Side-chain changes in a nanobody designed against the Photorhabdus killer protein

The target was the killer protein from Photorhabdus: MIKSWKHKGLRKYYEKGTTAGIVAHHANRLDLLLNALDLASCLNDLSLPSFQLHPLTGDRKGIWAVSVSGNWRLTFEFNDGDVYTYGFQDASRRQRSESPGA

The starting nanobody, numbered sequentially along its chain, was: DVQLVESGGGLVQAGGSLRLSCAASGFTFNNSYMYWGRQAPGKGREWVSDIDGDGKETYYASSVKGRFTISRDNAKNTLYLQMNNLKPEDTALYYCVKFYRRNGRSELVWGQGTQVTVSS

The predicted pose of the binder on its target:
């Protein structure tokens, strides 16, 4: 179950369907990812081939990522079936800041 | 309501081939991601393959890549899995799967499954 949101645009999309805070052509993909995150009881439930589920390393240890499009990923923590979403990351260029809520 | 009906399973010798079908109804098939999953006896569920709504992007678990091909016919609302070079470890109940959200609820719909048994 998704318990928290660091990305306000993603939360608004999930709760209200409003696309102003996300990339609009990602909407169908984000519906898929968010439904899967909400339903997951363990990390293996998120091991769909297209998700490319993987852990982050270094100073982002304990955070997981799934593929949105190209090098864009949705990042989150997972604990006992609960999901704490962080937001989007471009994995190809540089680490995005993982600071909450700015 | 969403219905998924799998067919095409059976008993086959190792190295053989089968083609699975999934007849879908109750939703807009042609813009939906679709999935194949499987469950071997005494094991948890495993994701096998997925495909995007127009069939242009396909994805495979490493255990089946190069041997299985997912496809779809949007005119017939049908999902397919072509399985080649089958191995005994492919023995499982195979499911067509759909994620969707209705009235703020996330749902995961599995078909009834079709049995694939690969003898050595």
């Amino acid at each position: 179950m998704i318990k928290s949101w660091k990305h306000k645009g993603l939360r608004k999309y999930y709760e209200k369907g409003t696309t102003a805070g996300i990339v609009a052509h990602h909407a169908n993909r984000l519906d898929l990812l968010l439904n899967a995150l909400d339903l997951a009881s363990c990390l293996n439930d998120l091991s769909l081939p297209s998700f490319q589920l993987h852990p982050l390393t270094g100073d982002r240890k304990g955070i997981w990522a799934v593929s949105v499009s190209g090098n864009w990923r949705l990042t989150f923590e997972f604990n006992d079936g609960d999901v704490y979403t962080y937001g989007f990351q471009d994995a190809s260029r540089r680490q995005r800041s993982e600071s909450p809520g700015a | 309501d969403v219905q998924l009906v799998e067919s095409g399973g059976g008993l086959v010798q190792a190295g053989g081939s089968l083609r699975l079908s999934c007849a879908a109804s109750g939703f807009t098939f042609n813009n939906s991601y679709m999935y194949w999953g499987r469950q071997a006896p005494g094991k948890g569920r495993e994701w096998v393959s997925d495909i995007d709504g127009d069939g242009k992007e396909t994805y495979y678990a490493s255990s089946v890549k190069g041997r299985f091909t997912i496809s779809r016919d949007n005119a017939k609302n049908t999902l397919y899995l072509q399985m080649n070079n089958l191995k005994p470890e492919d023995t499982a109940l195979y499911y067509c799967v759909k994620f969707y959200r209705r009235n703020g609820r996330s749902e995961l719909v599995w078909g009834q499954g079709t049995q694939v048994t690969v003898s050595s």

Every structure and every effect on binding described here is a computed estimate, not a measurement.

The Y59F+S106T mutant was built from the starting nanobody, which served as the working design, and was predicted to be the weaker binder. The binder's Y59, in CDR2, had rested against target P49 and S50. Its S106, in CDR3, had hydrogen-bonded to target N35 and D38 and touched L39. The changes removed a hydroxyl from the first site and added a methyl to the second. The mutant could not be placed reliably on the target, and neither change could be singled out.

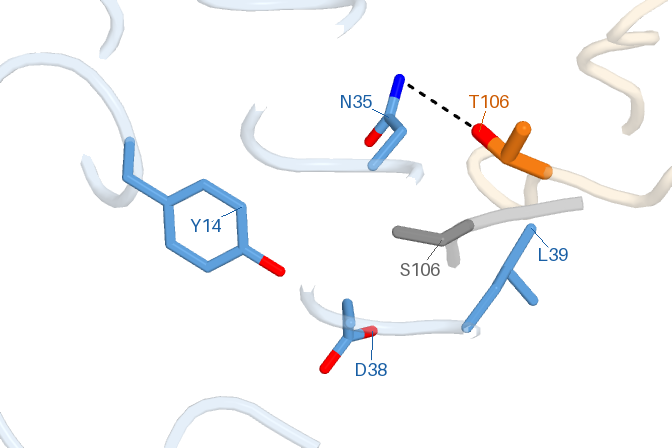
S106T beside target Y14, N35, D38 and L39, with the old side chain in gray, the new one in orange and the target's residues in blue. Throughout, dashed lines are the polar contacts of just the one model drawn; the description keeps to bonds found in a majority of the models.

Versus the working design, the D50N mutant was expected to bind more weakly. The binder's D50, in CDR2, had hydrogen-bonded to both the backbone and the side chain of target S50, whereas with asparagine no convincing complex emerged. Asparagine is nearly the same shape as aspartate, but it is neutral and trades an accepting oxygen for a donor group. The site therefore seemed to need the carboxylate itself.

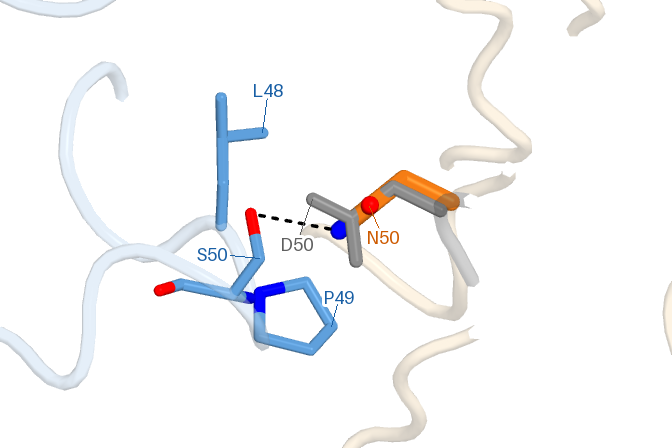
D50N near target L48, P49 and S50.

Judged against the working design, S106T+L108I diminished predicted binding. In CDR3, S106 had nestled among target N35, D38 and L39, while L108 had only grazed L39. Both replacements branch close to the backbone, which might have crowded the site or strained the loop, though the mutant's placement was too uncertain to tell. S106T had now appeared in two weaker mutants, which cast suspicion on it without isolating it.

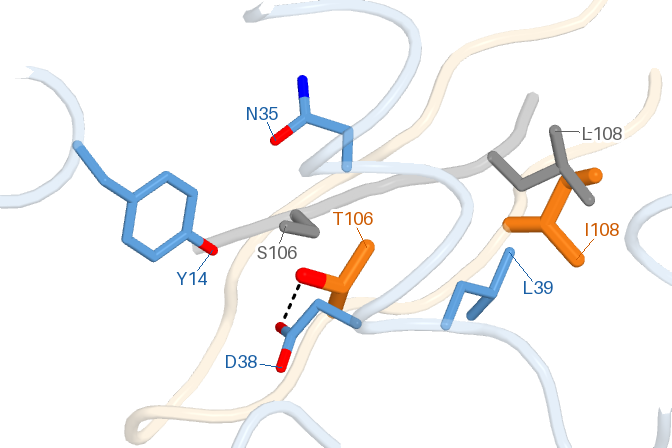
S106T+L108I with target Y14, N35, D38 and L39.

Carrying R101Q, the nanobody was predicted to bind worse than the working design. R101, in CDR3, had lain against target Y14 and hydrogen-bonded to it. Glutamine can also make hydrogen bonds, but it is shorter and lacks the flat, positive tip that pairs well with an aromatic ring. That may be why no clear binding arrangement was found.

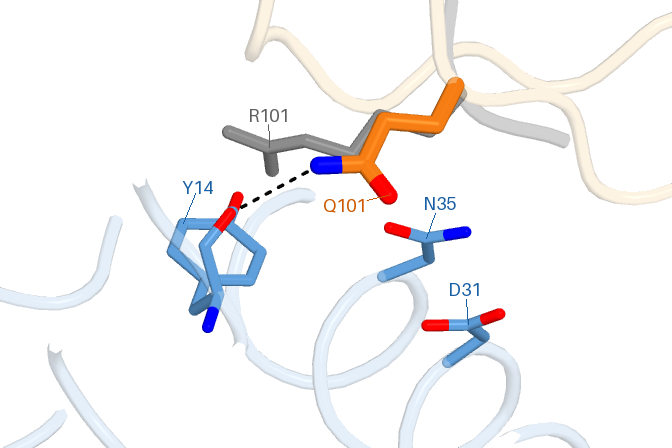
R101Q near target Y14, D31 and N35.

The E107M mutant was made from the working design and was computed to bind neither more strongly nor more weakly. At this CDR3 position, glutamate and methionine alike only brushed target L39, so a greasier side chain apparently had little to grip. The binder's R101 picked up a contact with target N35, to no evident benefit, and the change was not kept.

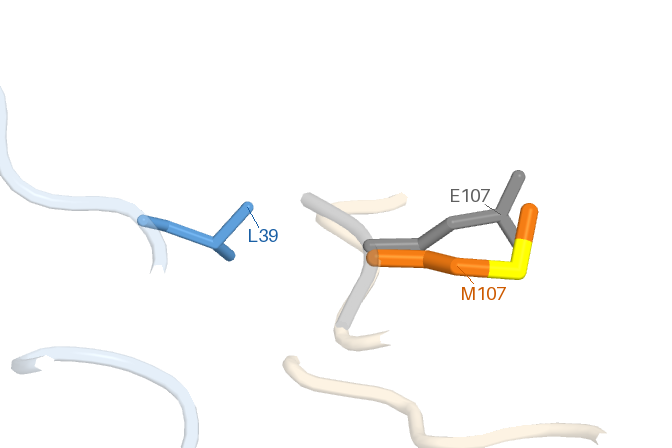
E107M beside target L39.

Compared with the working design, Y33M+D50L was expected to be the weaker binder. Y33, in CDR1, had leaned on target L32, and D50 had held target S50. The new contacts could not be read with confidence. A leucine side chain cannot make aspartate's hydrogen bonds, which offered a plausible explanation, although losing the ring at position 33 may also have mattered.

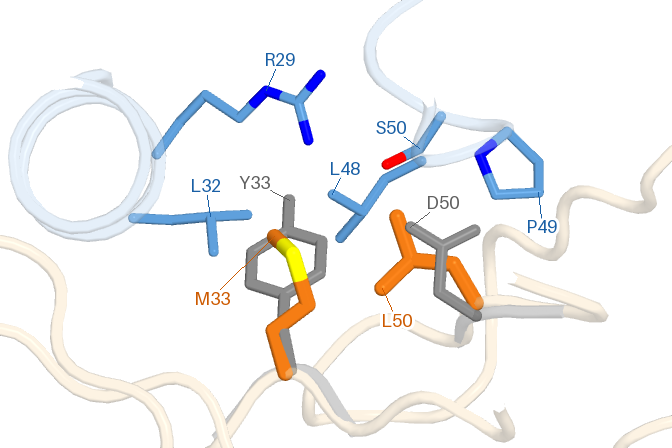
Y33M+D50L laid onto the earlier design's pose, with target R29, L32, L48, P49 and S50.

Set against the working design, D50T+Y59R reduced modelled binding. Threonine is neutral and has less reach than the aspartate that had bonded to target S50, while arginine put a flexible, charged chain where a ring had covered target P49 and S50. Either could have loosened this patch. The mutant had no dependable position on the target, and the starting sequence remained the working design.

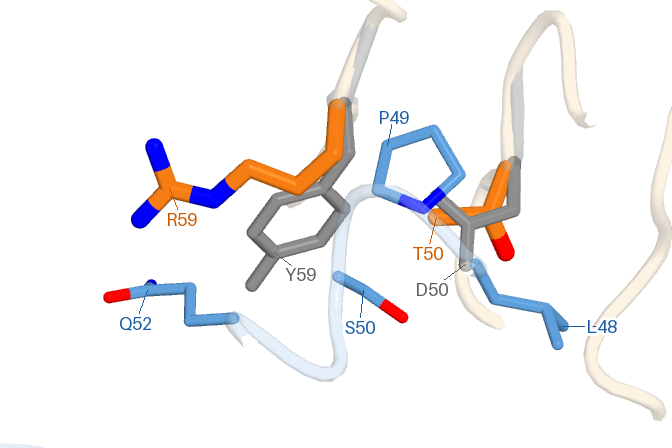
D50T+Y59R superimposed on the earlier design's pose, with target L48, P49, S50 and Q52.

With E107Y, the nanobody was predicted to bind like the working design. Tyrosine skimmed target L39 just as glutamate and methionine had, suggesting a tolerant position at the rim of the interface. Elsewhere, the binder's R101 lost its hydrogen bond to target Y14 at no apparent cost, so that bond was probably not all that arginine offered. The change was set aside.

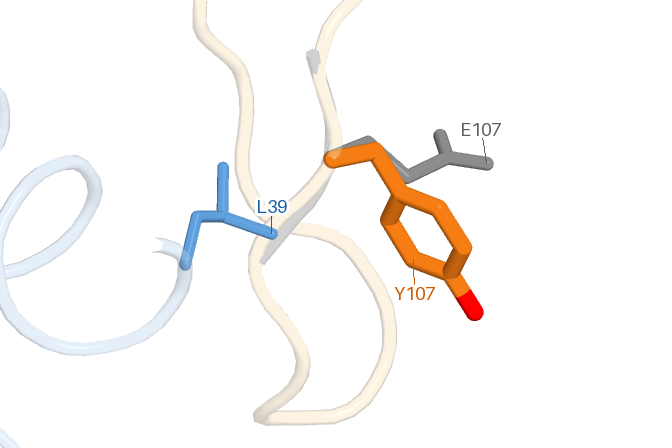
E107Y beside target L39.

The Y33W+Y59W mutant was built from the working design and was predicted to be the stronger binder. Where Y33 had touched only target L32, W33 also reached R29 and S50. The binder's W59 kept tyrosine's contacts with target P49 and S50 and added Q52. The larger rings plausibly helped by covering more surface, but since they arrived together, neither could take the credit alone. This mutant became the working design.

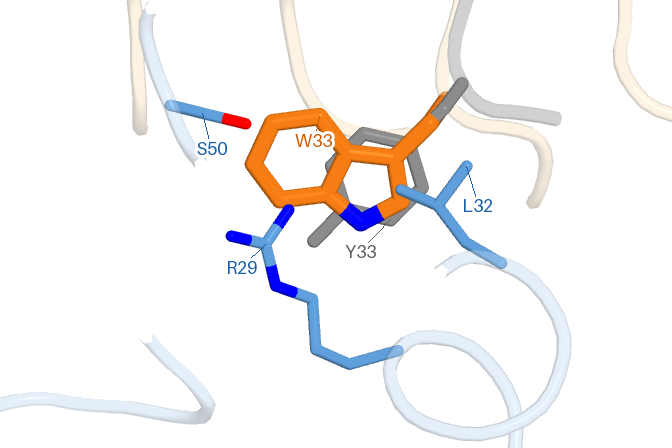
Y33W with target R29, L32 and S50.

Versus the new working design, K56R was expected to be an equally good binder. Neither lysine nor arginine at this CDR2 position made a lasting contact with the target, and the swap preserved the positive charge, so there was presumably little for the target to sense. Lysine stayed.

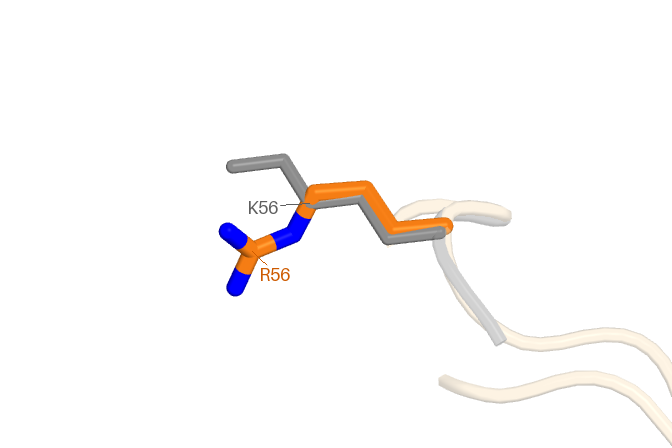
K56R, with no target residue close enough to be drawn.

Judged against the working design, W59F+S106L greatly diminished predicted binding. Phenylalanine shrank the ring that had spanned target P49, S50 and Q52. Leucine removed the hydroxyl that had bonded to target N35 and D38 and put a bulky, oily group beside those polar residues. That looked like the harsher substitution, but with paired changes and no trustworthy model of the complex, the blame could not be divided.

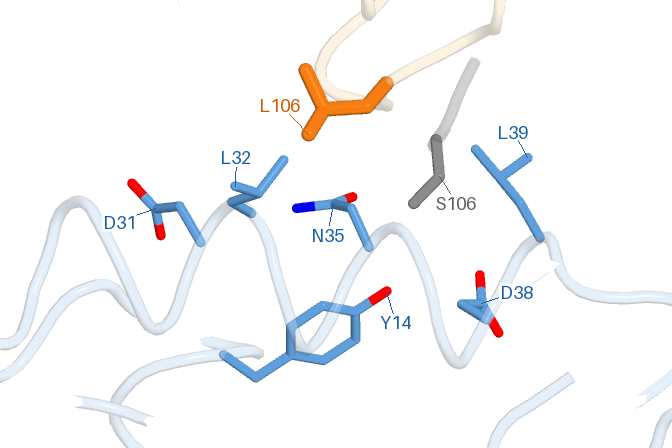
S106L among target Y14, D31, L32, N35, D38 and L39.

Carrying R101L, the nanobody was computed to bind worse than the working design. Arginine had been in contact with target Y14 and N35 and had hydrogen-bonded to Y14, while the leucine mutant's docking was uncertain. With glutamine also falling short, it appeared that neither polarity nor hydrophobic bulk alone could replace arginine's mix of length and charge.

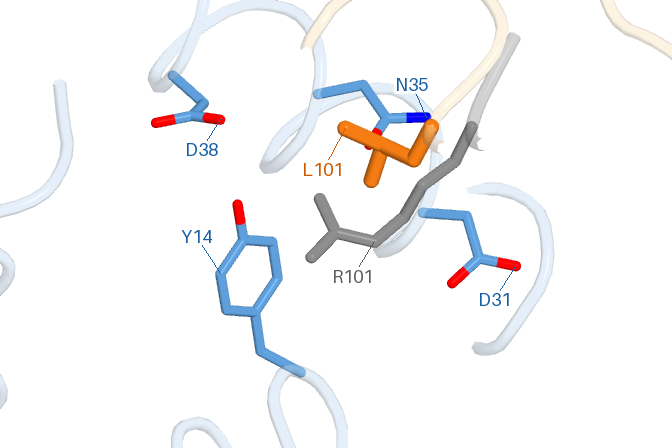
R101L laid onto the earlier design's pose, with target Y14, D31, N35 and D38.

The Y35I mutant was made from the working design and was predicted to be by far the stronger binder. The binder's Y35, in CDR1, had pressed against target L32 and L48. Isoleucine kept only L48, and the binder's W33 also lost touch with target S50, so the contacts did not explain the gain. One possibility is that a compact, nonpolar side chain suited this leucine patch better than a long ring with a hydroxyl to accommodate. The working design now carried Y33W+Y35I+Y59W.

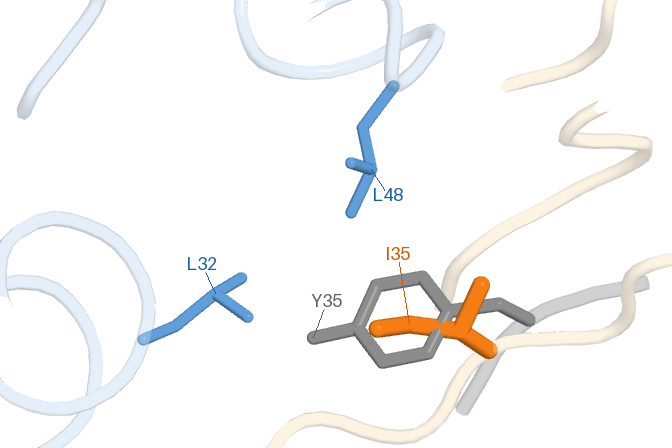
Y35I beside target L32 and L48.

Next to that working design, N31Y+D50A was expected to be a much weaker binder. N31, in CDR1, had hydrogen-bonded to target N28 through its own backbone, something tyrosine could in principle still do. Alanine, however, had no way to reproduce D50's side-chain bonds to target S50. No reliable complex was obtained. The result fitted the earlier losses at position 50, though the bulky tyrosine may have contributed.

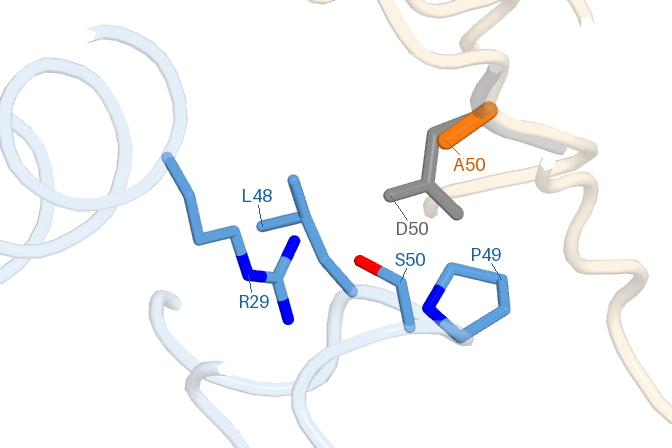
D50A superimposed on the earlier design's pose, with target R29, L48, P49 and S50.

Relative to the working design, W59Y improved predicted binding. Restoring the original tyrosine gave up target Q52 but kept P49 and S50, and the binder's W33 regained its contact with target S50. Perhaps the smaller ring left W33 more room to settle. The result hinted that Y33W had been the useful half of the tryptophan pair, although I35 had altered the surroundings in between. The change was kept, leaving Y33W+Y35I as the working design.

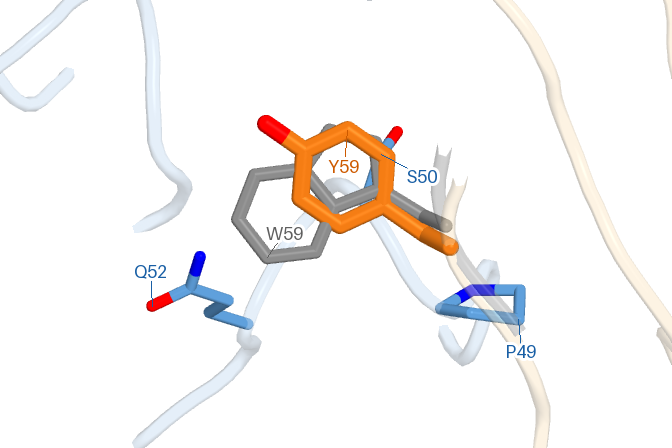
W59Y with target P49, S50 and Q52.

With F99V, the nanobody was modelled as binding worse than the working design. F99, in CDR3, had stretched along a target helix, meeting L32, N35, A36 and L39. Valine reached only L32 and N35. The binder's L108 now rested on target L39, but that apparently did not make up for the hydrophobic surface the ring had covered.

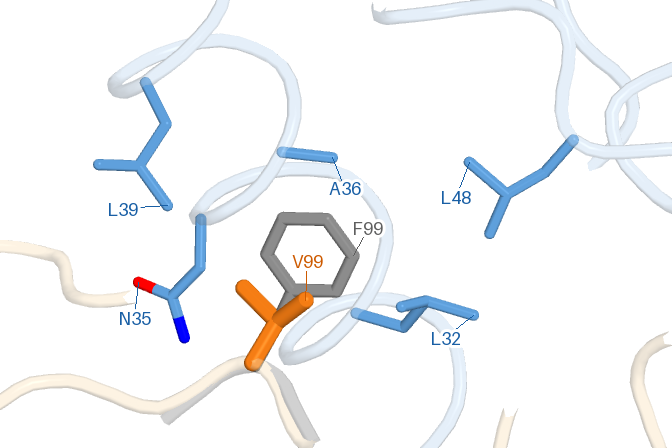
F99V among target L32, N35, A36, L39 and L48.

The R101E mutant was built from the working design and was predicted to be the weaker binder. Here arginine had lain against target Y14 and hydrogen-bonded to both its backbone and its side chain. Glutamate made only glancing contact with target Y14 and N35. Its negative charge may have been unwelcome near target D38, but neutral replacements had also fared worse, so the loss of arginine was the simpler explanation.

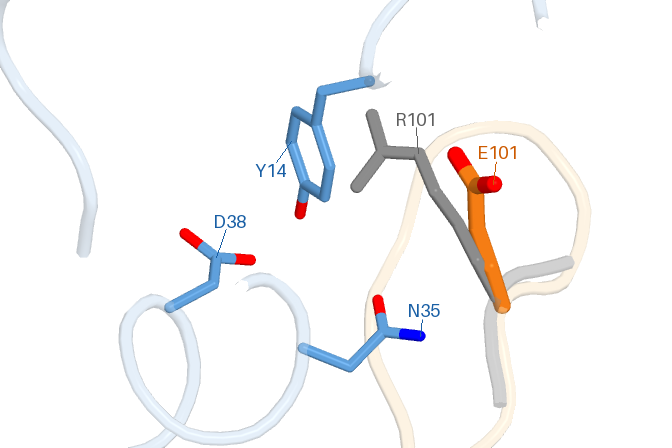
R101E near target Y14, N35 and D38.

Versus the working design, the N31K mutant was expected to bind equally well. Lysine lost asparagine's close fit against target N28 but kept the hydrogen bond to it. That bond came from the binder's backbone, which probably explained why it survived the swap. The change was not carried forward.

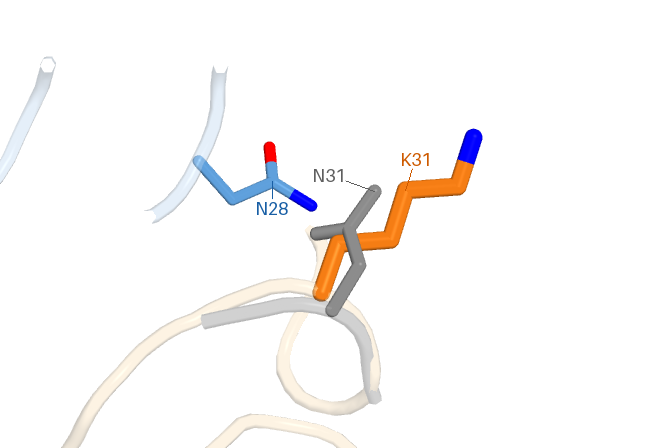
N31K beside target N28.

The best design overall was Y33W+Y35I, which had a confidently modelled interface and was predicted to bind far better than the starting nanobody: DVQLVESGGGLVQAGGSLRLSCAASGFTFNNSWMIWGRQAPGKGREWVSDIDGDGKETYYASSVKGRFTISRDNAKNTLYLQMNNLKPEDTALYYCVKFYRRNGRSELVWGQGTQVTVSS

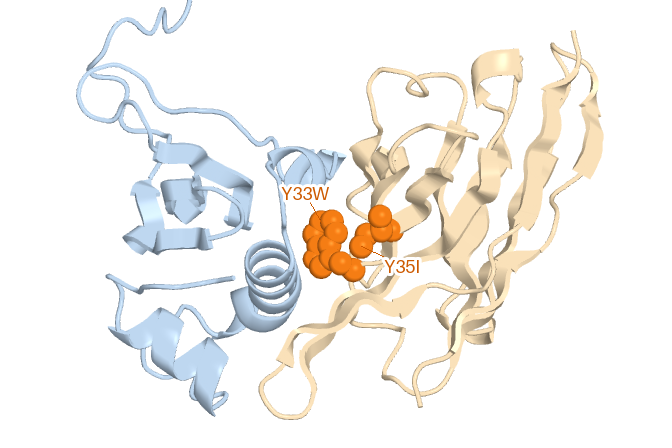
The whole final complex, with the target in pale blue, the binder in pale orange and the side chains changed by Y33W+Y35I as orange spheres.

For this target, the predictions favored a fitted hydrophobic center surrounded by specific polar contacts. In the center, they preferred a broad ring at binder position 99 across target L32, A36 and L39, and a compact isoleucine at position 35 against target L48. Tryptophan at position 33, spanning target R29, L32 and S50, was part of every improved design, though it was never tested as a single change. Alongside W33 and I35, tyrosine at position 59 covered target P49 and S50 to better effect than tryptophan.

Around that center, the predictions favored aspartate at binder position 50 for target S50, arginine at 101 for target Y14, and probably a small serine at 106 for target Y14, N35 and D38, although that serine was only ever changed together with another residue. The binder's framework W47, which bonded to the backbone of target D45 and lay against S47 and L48, went untested.

The changes to avoid, by these predictions, were replacing the binder's D50 or R101, even with something polar, shrinking F99, and probably adding bulk at S106. Single changes at binder positions 31, 56 and 107 made little difference. Nor was reaching more target residues a dependable guide, since both Y35I and W59Y improved predicted binding with a smaller side chain that touched less of the target.